An arginine on one of the target's helices stands between a patch of aromatic and aliphatic side chains and the largely hydrophobic end of the chain. The target is the UPF0250 protein CMP07_13270 from Gammaproteobacteria, and the binder is a nanobody.

Target sequence: MNIKLDTEGALEFPCRYPVKAMTHARERALDQVITAIANQGADPDRASVTVRPSRNGRFQSITVEVHAQSRTQLESVYSSLRALDVVVMTL

Starting nanobody: QLQLVESGGGLVQAGGSLRLSCTASGSEYPMGWFRQGPGKEREFVAYIAWSGGTTLYADSVKGRFTISRDNAKNTLYLQMNSLKSEDTAVYYCAADVFTRRRFSAVWGKGTRVTVSS

Computed backbone of the complex, before any changes:
């Protein structure tokens, strides 16, 4: 993973970025998250995926590394995730 | 820079009530409460959309806790009733907002709630 920051601490692009979202624990939640990222062109890395269920299993966090070419693209990824009914919030 | 400041934590007997507050420097983002009990991972408690119309609760608190927000005061609340010993935790406020430096949620420092039996 190669996250570069400028002298002000802002993200430099292109970059790989660990995108994290809390979702309802539904079977298709991961597929929906991956599809939303891919639809923005941000090349989600399936090998990087981690899923951590909540204590009683009704929610889960999904982390996936994406390859973002620009700030605008990464913003569109997060907007697309927030639009999914399965996503409670991004983290 | 966005800052979130929680308050209202303290010691309370089981069955009692407590109201947490979280003051934010802005008001146009979804917000939530999370908690971390001793030796446990941080877990979701409650969520509220910016508009205040949509709320979600963890099953363990549903019916006992109420999340609300006052956008004129930039303040998020968690009313906790019928408290149980398992509610003992540090409670964190979180805001789902971008900053120049990151795309992850902004977190407060937390406020401690201890429920004694």
């Amino acid at each position: 993973m190669n996250i570069k920051l400028d002298t002000e601490g802002a993200l430099e692009f292109p970059c790989r970025y660990p995108v994290k979202a809390m979702t309802h624990a539904r079977e298709r939640a991961l597929d929906q998250v991956i599809t939303a990222i891919a639809n923005q062109g941000a090349d989600p890395d399936r090998a990087s995926v981690t899923v951590r269920p909540s204590r009683n299993g009704r929610f889960q966090s999904i982390t996936v590394e994406v390859h973002a070419q620009s700030r605008t693209q990464l913003e569109s990824v997060y907007s697309s995730l927030r639009a999914l009914d399965v996503v409670v919030m991004t983290l | 820079q966005l800052q979130l400041v929680e308050s209202g934590g303290g010691l309370v007997q089981a069955g009692g009530s407590l109201r947490l507050s979280c003051t934010a420097s802005g008001s146009e983002y979804p917000m939530g409460w999370f908690r971390q009990g001793p030796g446990k991972e941080r877990e979701f408690v409650a969520y509220i959309a910016w508009s205040g119309g949509t709320t979600l609760y963890a099953d363990s608190v549903k019916g006992r806790f109420t999340i609300s927000r006052d956008n004129a005061k930039n303040t998020l609340y968690l009313q906790m009733n019928s408290l149980k010993s398992e509610d003992t935790a540090v409670y964190y406020c979180a805001a789902d907002v971008f900053t120049r430096r990151r795309f992850s949620a902004v977190w407060g420092k937390g406020t401690r709630v201890t429920v004694s039996s």

Structures and binding changes alike are computed rather than measured, reflecting how a model rates each variant's interface. Numbering is sequential along each chain, with no antibody scheme, and each step edits the running best.

## Step 1: Phe103Ile

Phe103Ile leaves predicted binding about the same, so the start remains the running best. In the binder's CDR3 loop, isoleucine keeps phenylalanine's packing against target Arg71, Leu74, Glu75 and Tyr78, but loses Leu11 and Tyr17. Covering the helix with a sizeable hydrophobic group may be enough.

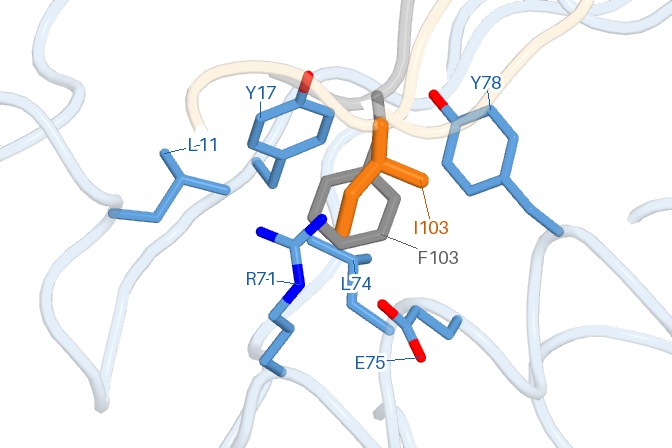
Phe103Ile beside target Tyr17, Leu74 and Tyr78, with the old side chain gray, the new one orange and target residues blue. In every panel, a dashed line is a polar contact in that particular model; the discussion ignores those that don't recur across predictions.

## Step 2: Leu56Thr

With Leu56Thr, computed binding goes down. The leucine, just past CDR2, rests against target His24 and Val88, while the variant cannot be placed reliably. Threonine is probably too short and polar for that surface.

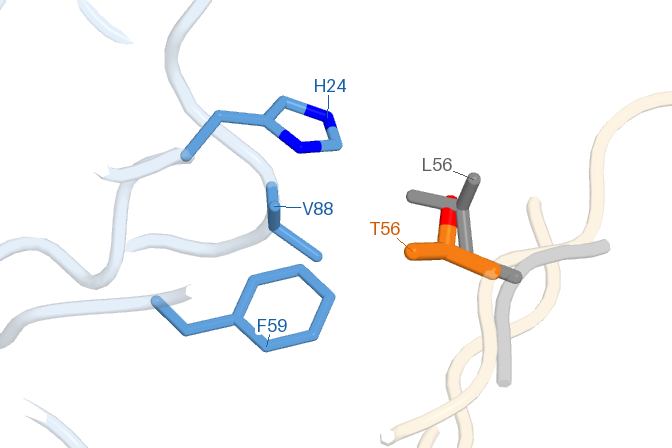
Leu56Thr with target His24, Phe59 and Val88.

## Step 3: Arg101Ser

Arg101Ser makes no real difference to predicted binding and is set aside. This CDR3 arginine only grazes target Gly9 and Leu11, and serine settles against Leu5 instead, so the positive charge looks dispensable.

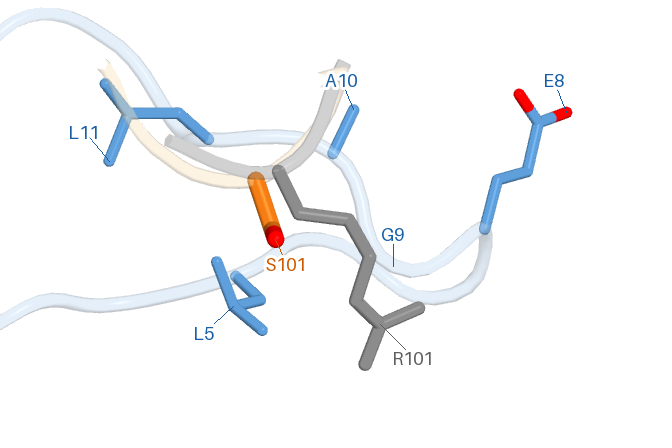
Arg101Ser near target Leu5, Gly9 and Leu11.

## Step 4: Arg100Asn

Predicted binding is weaker after Arg100Asn. The arginine lies against target Ala10 and hydrogen-bonds through its backbone to target Arg71. The variant's placement is uncertain, but a short polar amide may cover the alanine poorly.

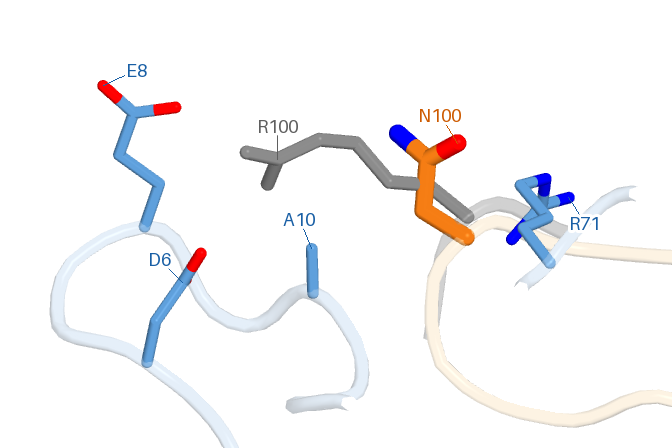
Arg100Asn with target Glu8, Ala10 and Arg71.

## Step 5: Ser104Gly

Ser104Gly sends computed binding far up and becomes the running best. Serine brushes target Tyr17 and Leu91, and glycine is just as lightly engaged with Tyr78, Thr90 and Leu91, so contacts don't explain the gain. Lacking a side chain, glycine may let CDR3 bend or sit more comfortably.

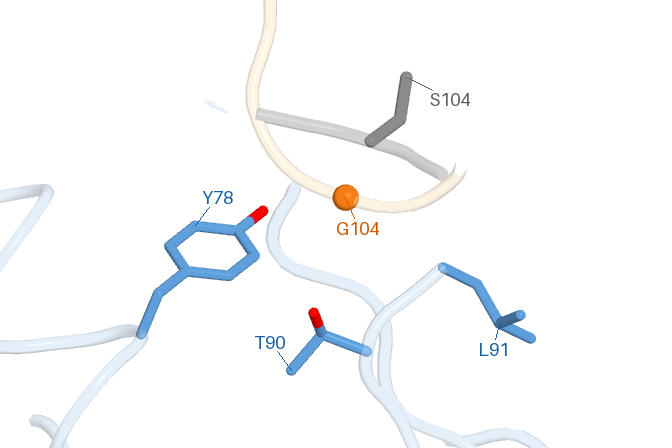
Ser104Gly beside target Tyr78, Thr90 and Leu91.

## Step 6: Thr99Trp and Phe103Val

Together, Thr99Trp and Phe103Val make predicted binding far weaker. Beforehand, the threonine's backbone bonds to target Arg71 and the phenylalanine fills the neighboring hydrophobic patch. No dependable complex emerges afterward. Tryptophan could crowd the helix or valine could underfill the patch, and the pair cannot separate these explanations.

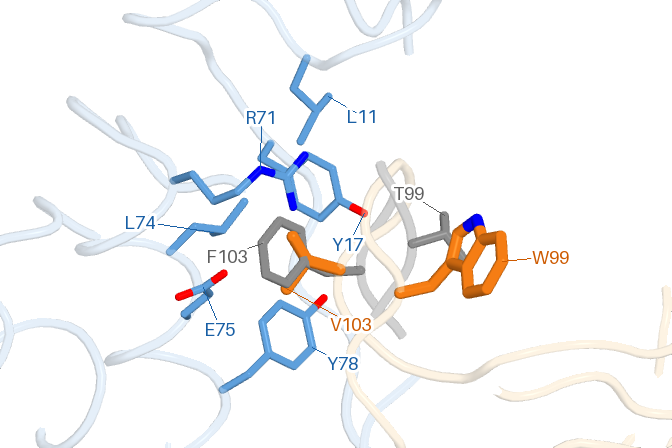
Thr99Trp and Phe103Val with target Tyr17, Arg71 and Tyr78.

## Step 7: Phe98Thr

Computed binding goes up with Phe98Thr, which is carried forward. Phenylalanine lies along target Glu75, Tyr78 and Arg82, whereas threonine hydrogen-bonds to Arg82. A small hydroxyl-bearing residue plausibly suits this charged stretch of helix better than a ring.

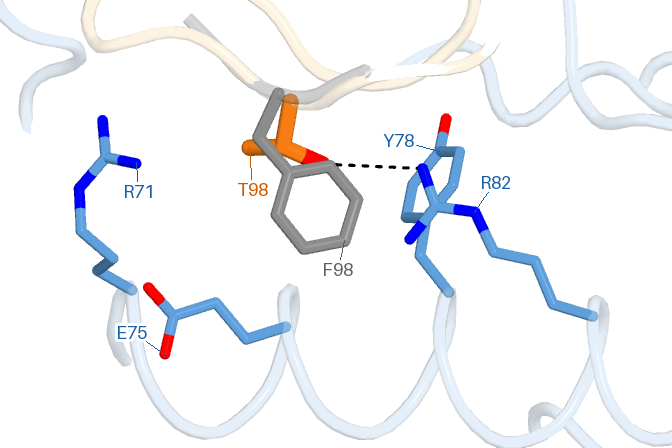
Phe98Thr facing target Glu75, Tyr78 and Arg82.

## Step 8: Ala94Tyr and Asp96Asn

Combining Ala94Tyr with Asp96Asn drives computed binding far down. The alanine hardly reaches target Met89, while the aspartate forms a salt bridge with Arg82 and hydrogen-bonds to Thr90. The variant has no trustworthy placement. Lost charge, added bulk at the base of CDR3, or both could be responsible.

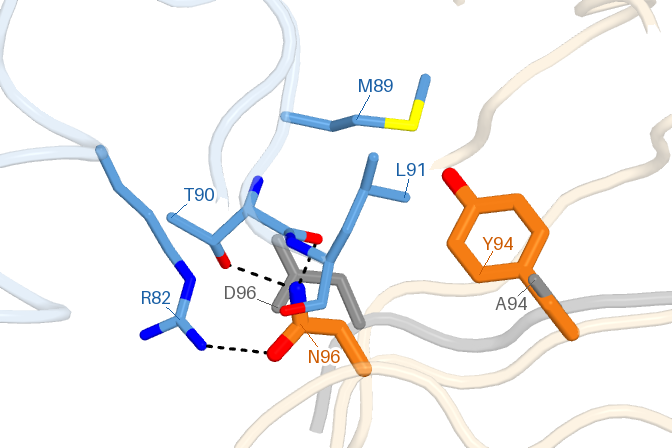
Ala94Tyr and Asp96Asn near target Arg82, Met89 and Thr90.

## Step 9: Val97Ala and Arg102Asn

Predicted binding holds steady with Val97Ala and Arg102Asn, and neither is kept. Binder position 97 skims target Arg82 either way, and position 102 retains only a glancing contact with Tyr17. Both original side chains seem peripheral.

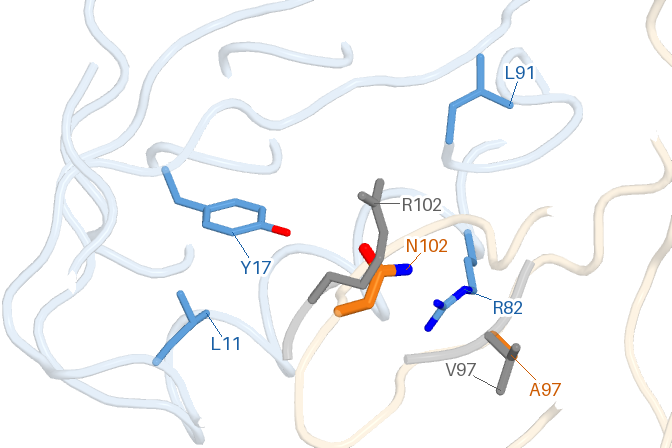
Val97Ala and Arg102Asn with target Leu11, Tyr17 and Arg82.

## Step 10: Arg101Tyr

Arg101Tyr leaves computed binding level, so the running best stands. Either side chain leans on target Gly9, again suggesting that this position has no particular need for charge.

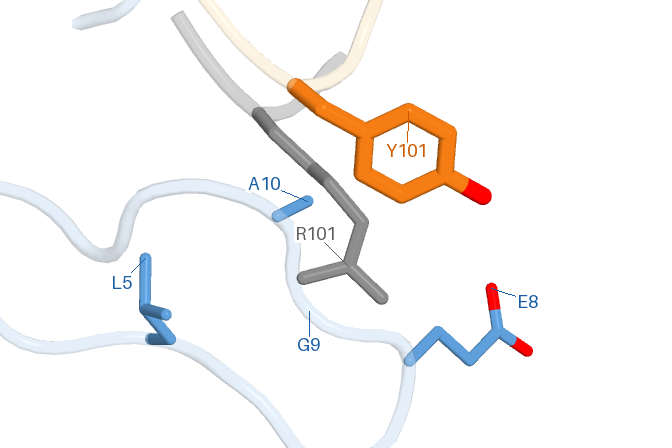
Arg101Tyr beside target Leu5, Glu8 and Gly9.

## Step 11: Arg100Tyr

After Arg100Tyr, predicted binding is essentially unchanged, and arginine stays. Tyrosine gives up the running best's salt bridge to target Glu8 and backbone bond to Leu11, yet preserves the Ala10 packing and the backbone bond to Arg71. The salt bridge apparently adds little.

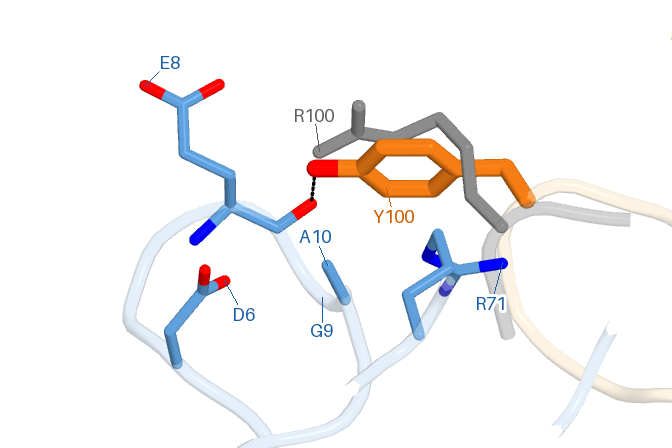
Arg100Tyr with target Glu8, Ala10 and Arg71.

## Step 12: Tyr47Leu and Val97Leu

Predicted binding is much weaker when Tyr47Leu accompanies Val97Leu. At binder position 47, just before CDR2, leucine still meets target Val88 and Met89, and position 97 still only skims Arg82. The contacts don't account for the loss, and neither swap can be blamed alone.

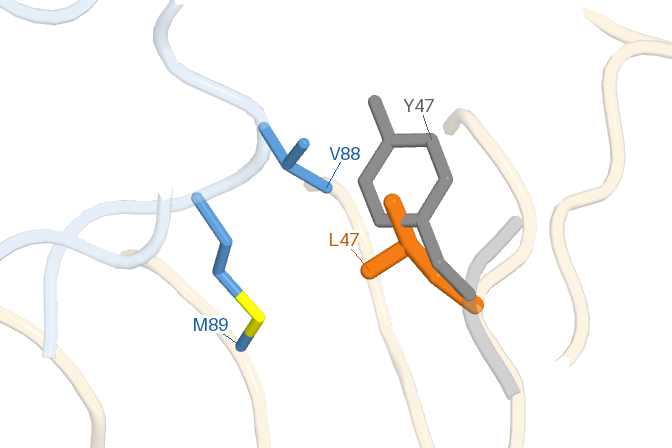
Tyr47Leu against target Val88 and Met89.

## Step 13: Tyr47Lys

Tyr47Lys brings computed binding down. Lysine keeps contact with target Val88 and hydrogen-bonds to its backbone, but lets go of Met89. A flexible, charged chain probably covers this hydrophobic strand less well than a broad ring.

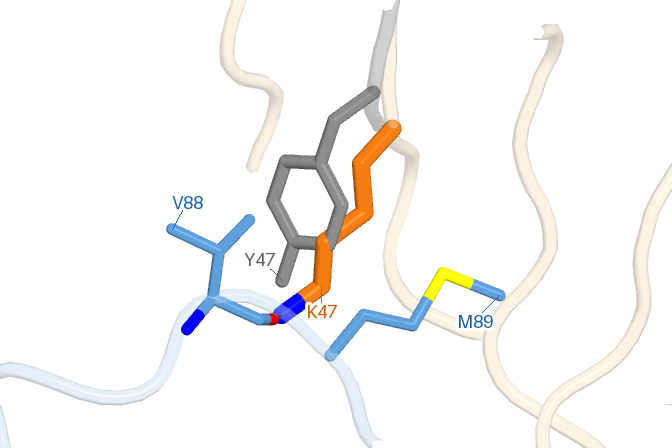
Tyr47Lys against target Val88 and Met89.

## Step 14: Ala49Ser and Arg101Ser

Ala49Ser plus Arg101Ser makes predicted binding stronger, and both join the running best. Position 49, in CDR2, has no consistent target contact before or after, while position 101 moves from target Gly9 to Leu5. Arg101Ser alone is neutral in step 3, but on a different background, so the source of the gain is unresolved.

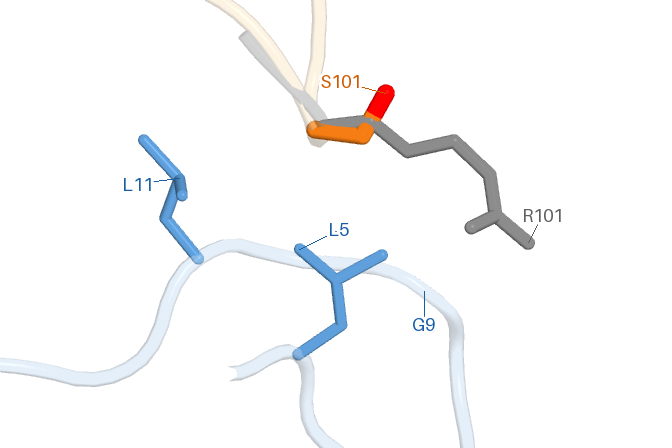
Arg101Ser near target Leu5, Gly9 and Leu11.

## Step 15: Gly104Ile

Computed binding goes down sharply with Gly104Ile. Glycine sits just within reach of target Tyr78, Arg82, Thr90 and Leu91, and the isoleucine variant cannot be positioned with confidence. Alongside step 5, this suggests either very little room or a backbone shape that favors glycine.

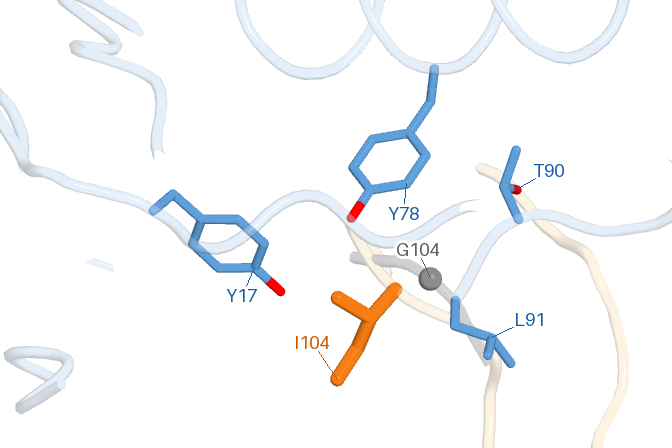
Gly104Ile among target Tyr17, Tyr78, Thr90 and Leu91.

## Step 16: Arg100Pro

Arg100Pro has no appreciable effect on predicted binding and is not adopted. Proline loses the salt bridge to target Glu8 but retains the Ala10 packing and backbone bonds to Leu11 and Arg71. Like arginine's stem and tyrosine's ring, it offers a nonpolar surface, which may be what asparagine lacks.

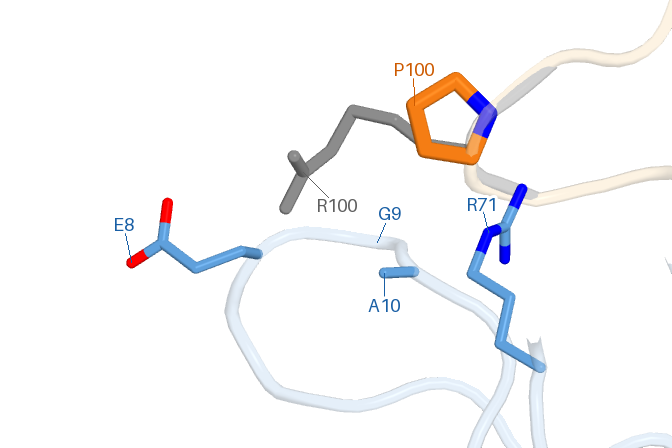
Arg100Pro with target Glu8, Ala10 and Arg71.

## Step 17: Asp96Thr

With Asp96Thr, predicted binding is far weaker. Threonine touches target Arg82, but the salt bridge, the Met89 packing and the aspartate's hydrogen bonds to Thr90 disappear. Binder Thr98 also loses its bond to Arg82. The carboxylate seems to anchor a polar network linking the target's helix and last strand.

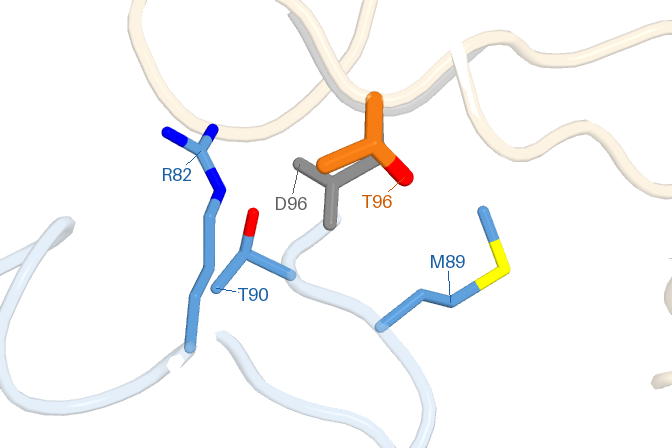
Asp96Thr beside target Arg82, Met89 and Thr90.

## Step 18: Tyr47Phe and Phe103Gln

Pairing Tyr47Phe with Phe103Gln takes computed binding down a long way. The binder shifts, with position 47 losing target Val88 and position 103 keeping only Tyr78. A polar amide in the hydrophobic patch is a plausible cause, though the missing tyrosine hydroxyl may also matter.

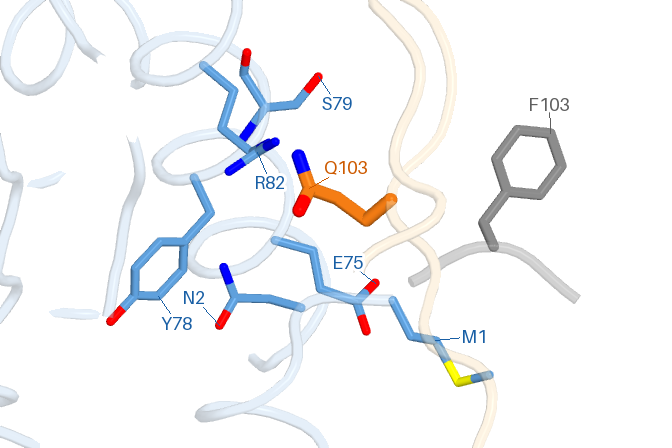
Phe103Gln near target Glu75, Tyr78 and Arg82, with the old binder laid onto the new pose.

## The overall best and what the target wants

The design from step 14 is the overall best. It carries Ala49Ser, Phe98Thr, Arg101Ser and Ser104Gly, and has a confidently modelled interface with far stronger predicted binding than the start.

Final nanobody: QLQLVESGGGLVQAGGSLRLSCTASGSEYPMGWFRQGPGKEREFVAYISWSGGTTLYADSVKGRFTISRDNAKNTLYLQMNSLKSEDTAVYYCAADVTTRSRFGAVWGKGTRVTVSS

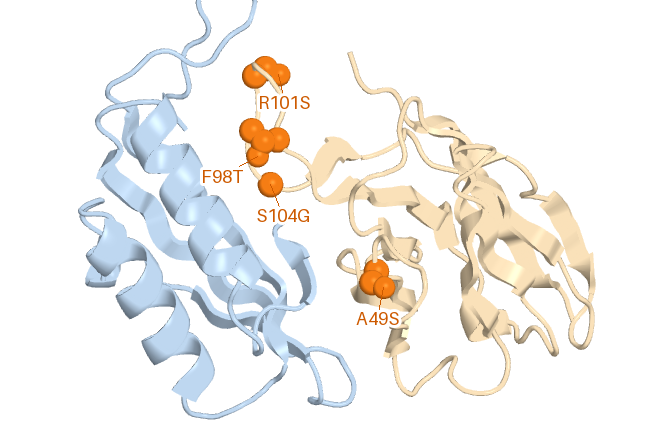
The final complex, with the target pale blue, the binder pale orange and side chains that differ from the start as orange spheres.

The predictions favor a polar center around target Arg82, with a carboxylate at binder position 96, a small hydrogen-bonding residue at 98 and glycine at 104.

On either side they favor hydrophobic cover. Binder position 103 takes phenylalanine or isoleucine against the helix, while binder Tyr47 and Leu56 cover the strand surface around target Val88. Untested binder residues complete the modelled interface: Phe34, Phe44 and Trp107 add packing, and Glu43 and Asp59 pair with target Arg55 and Arg58, respectively.

There is more freedom near the target's N-terminal loop, where binder position 100 accepts arginine, tyrosine or proline and 101 accepts arginine, tyrosine or serine. The predictions argue against removing the acid at 96, adding bulk at 104, placing asparagine at 100, or trading the hydrophobic cover at 47 and 56 for charged or small polar side chains.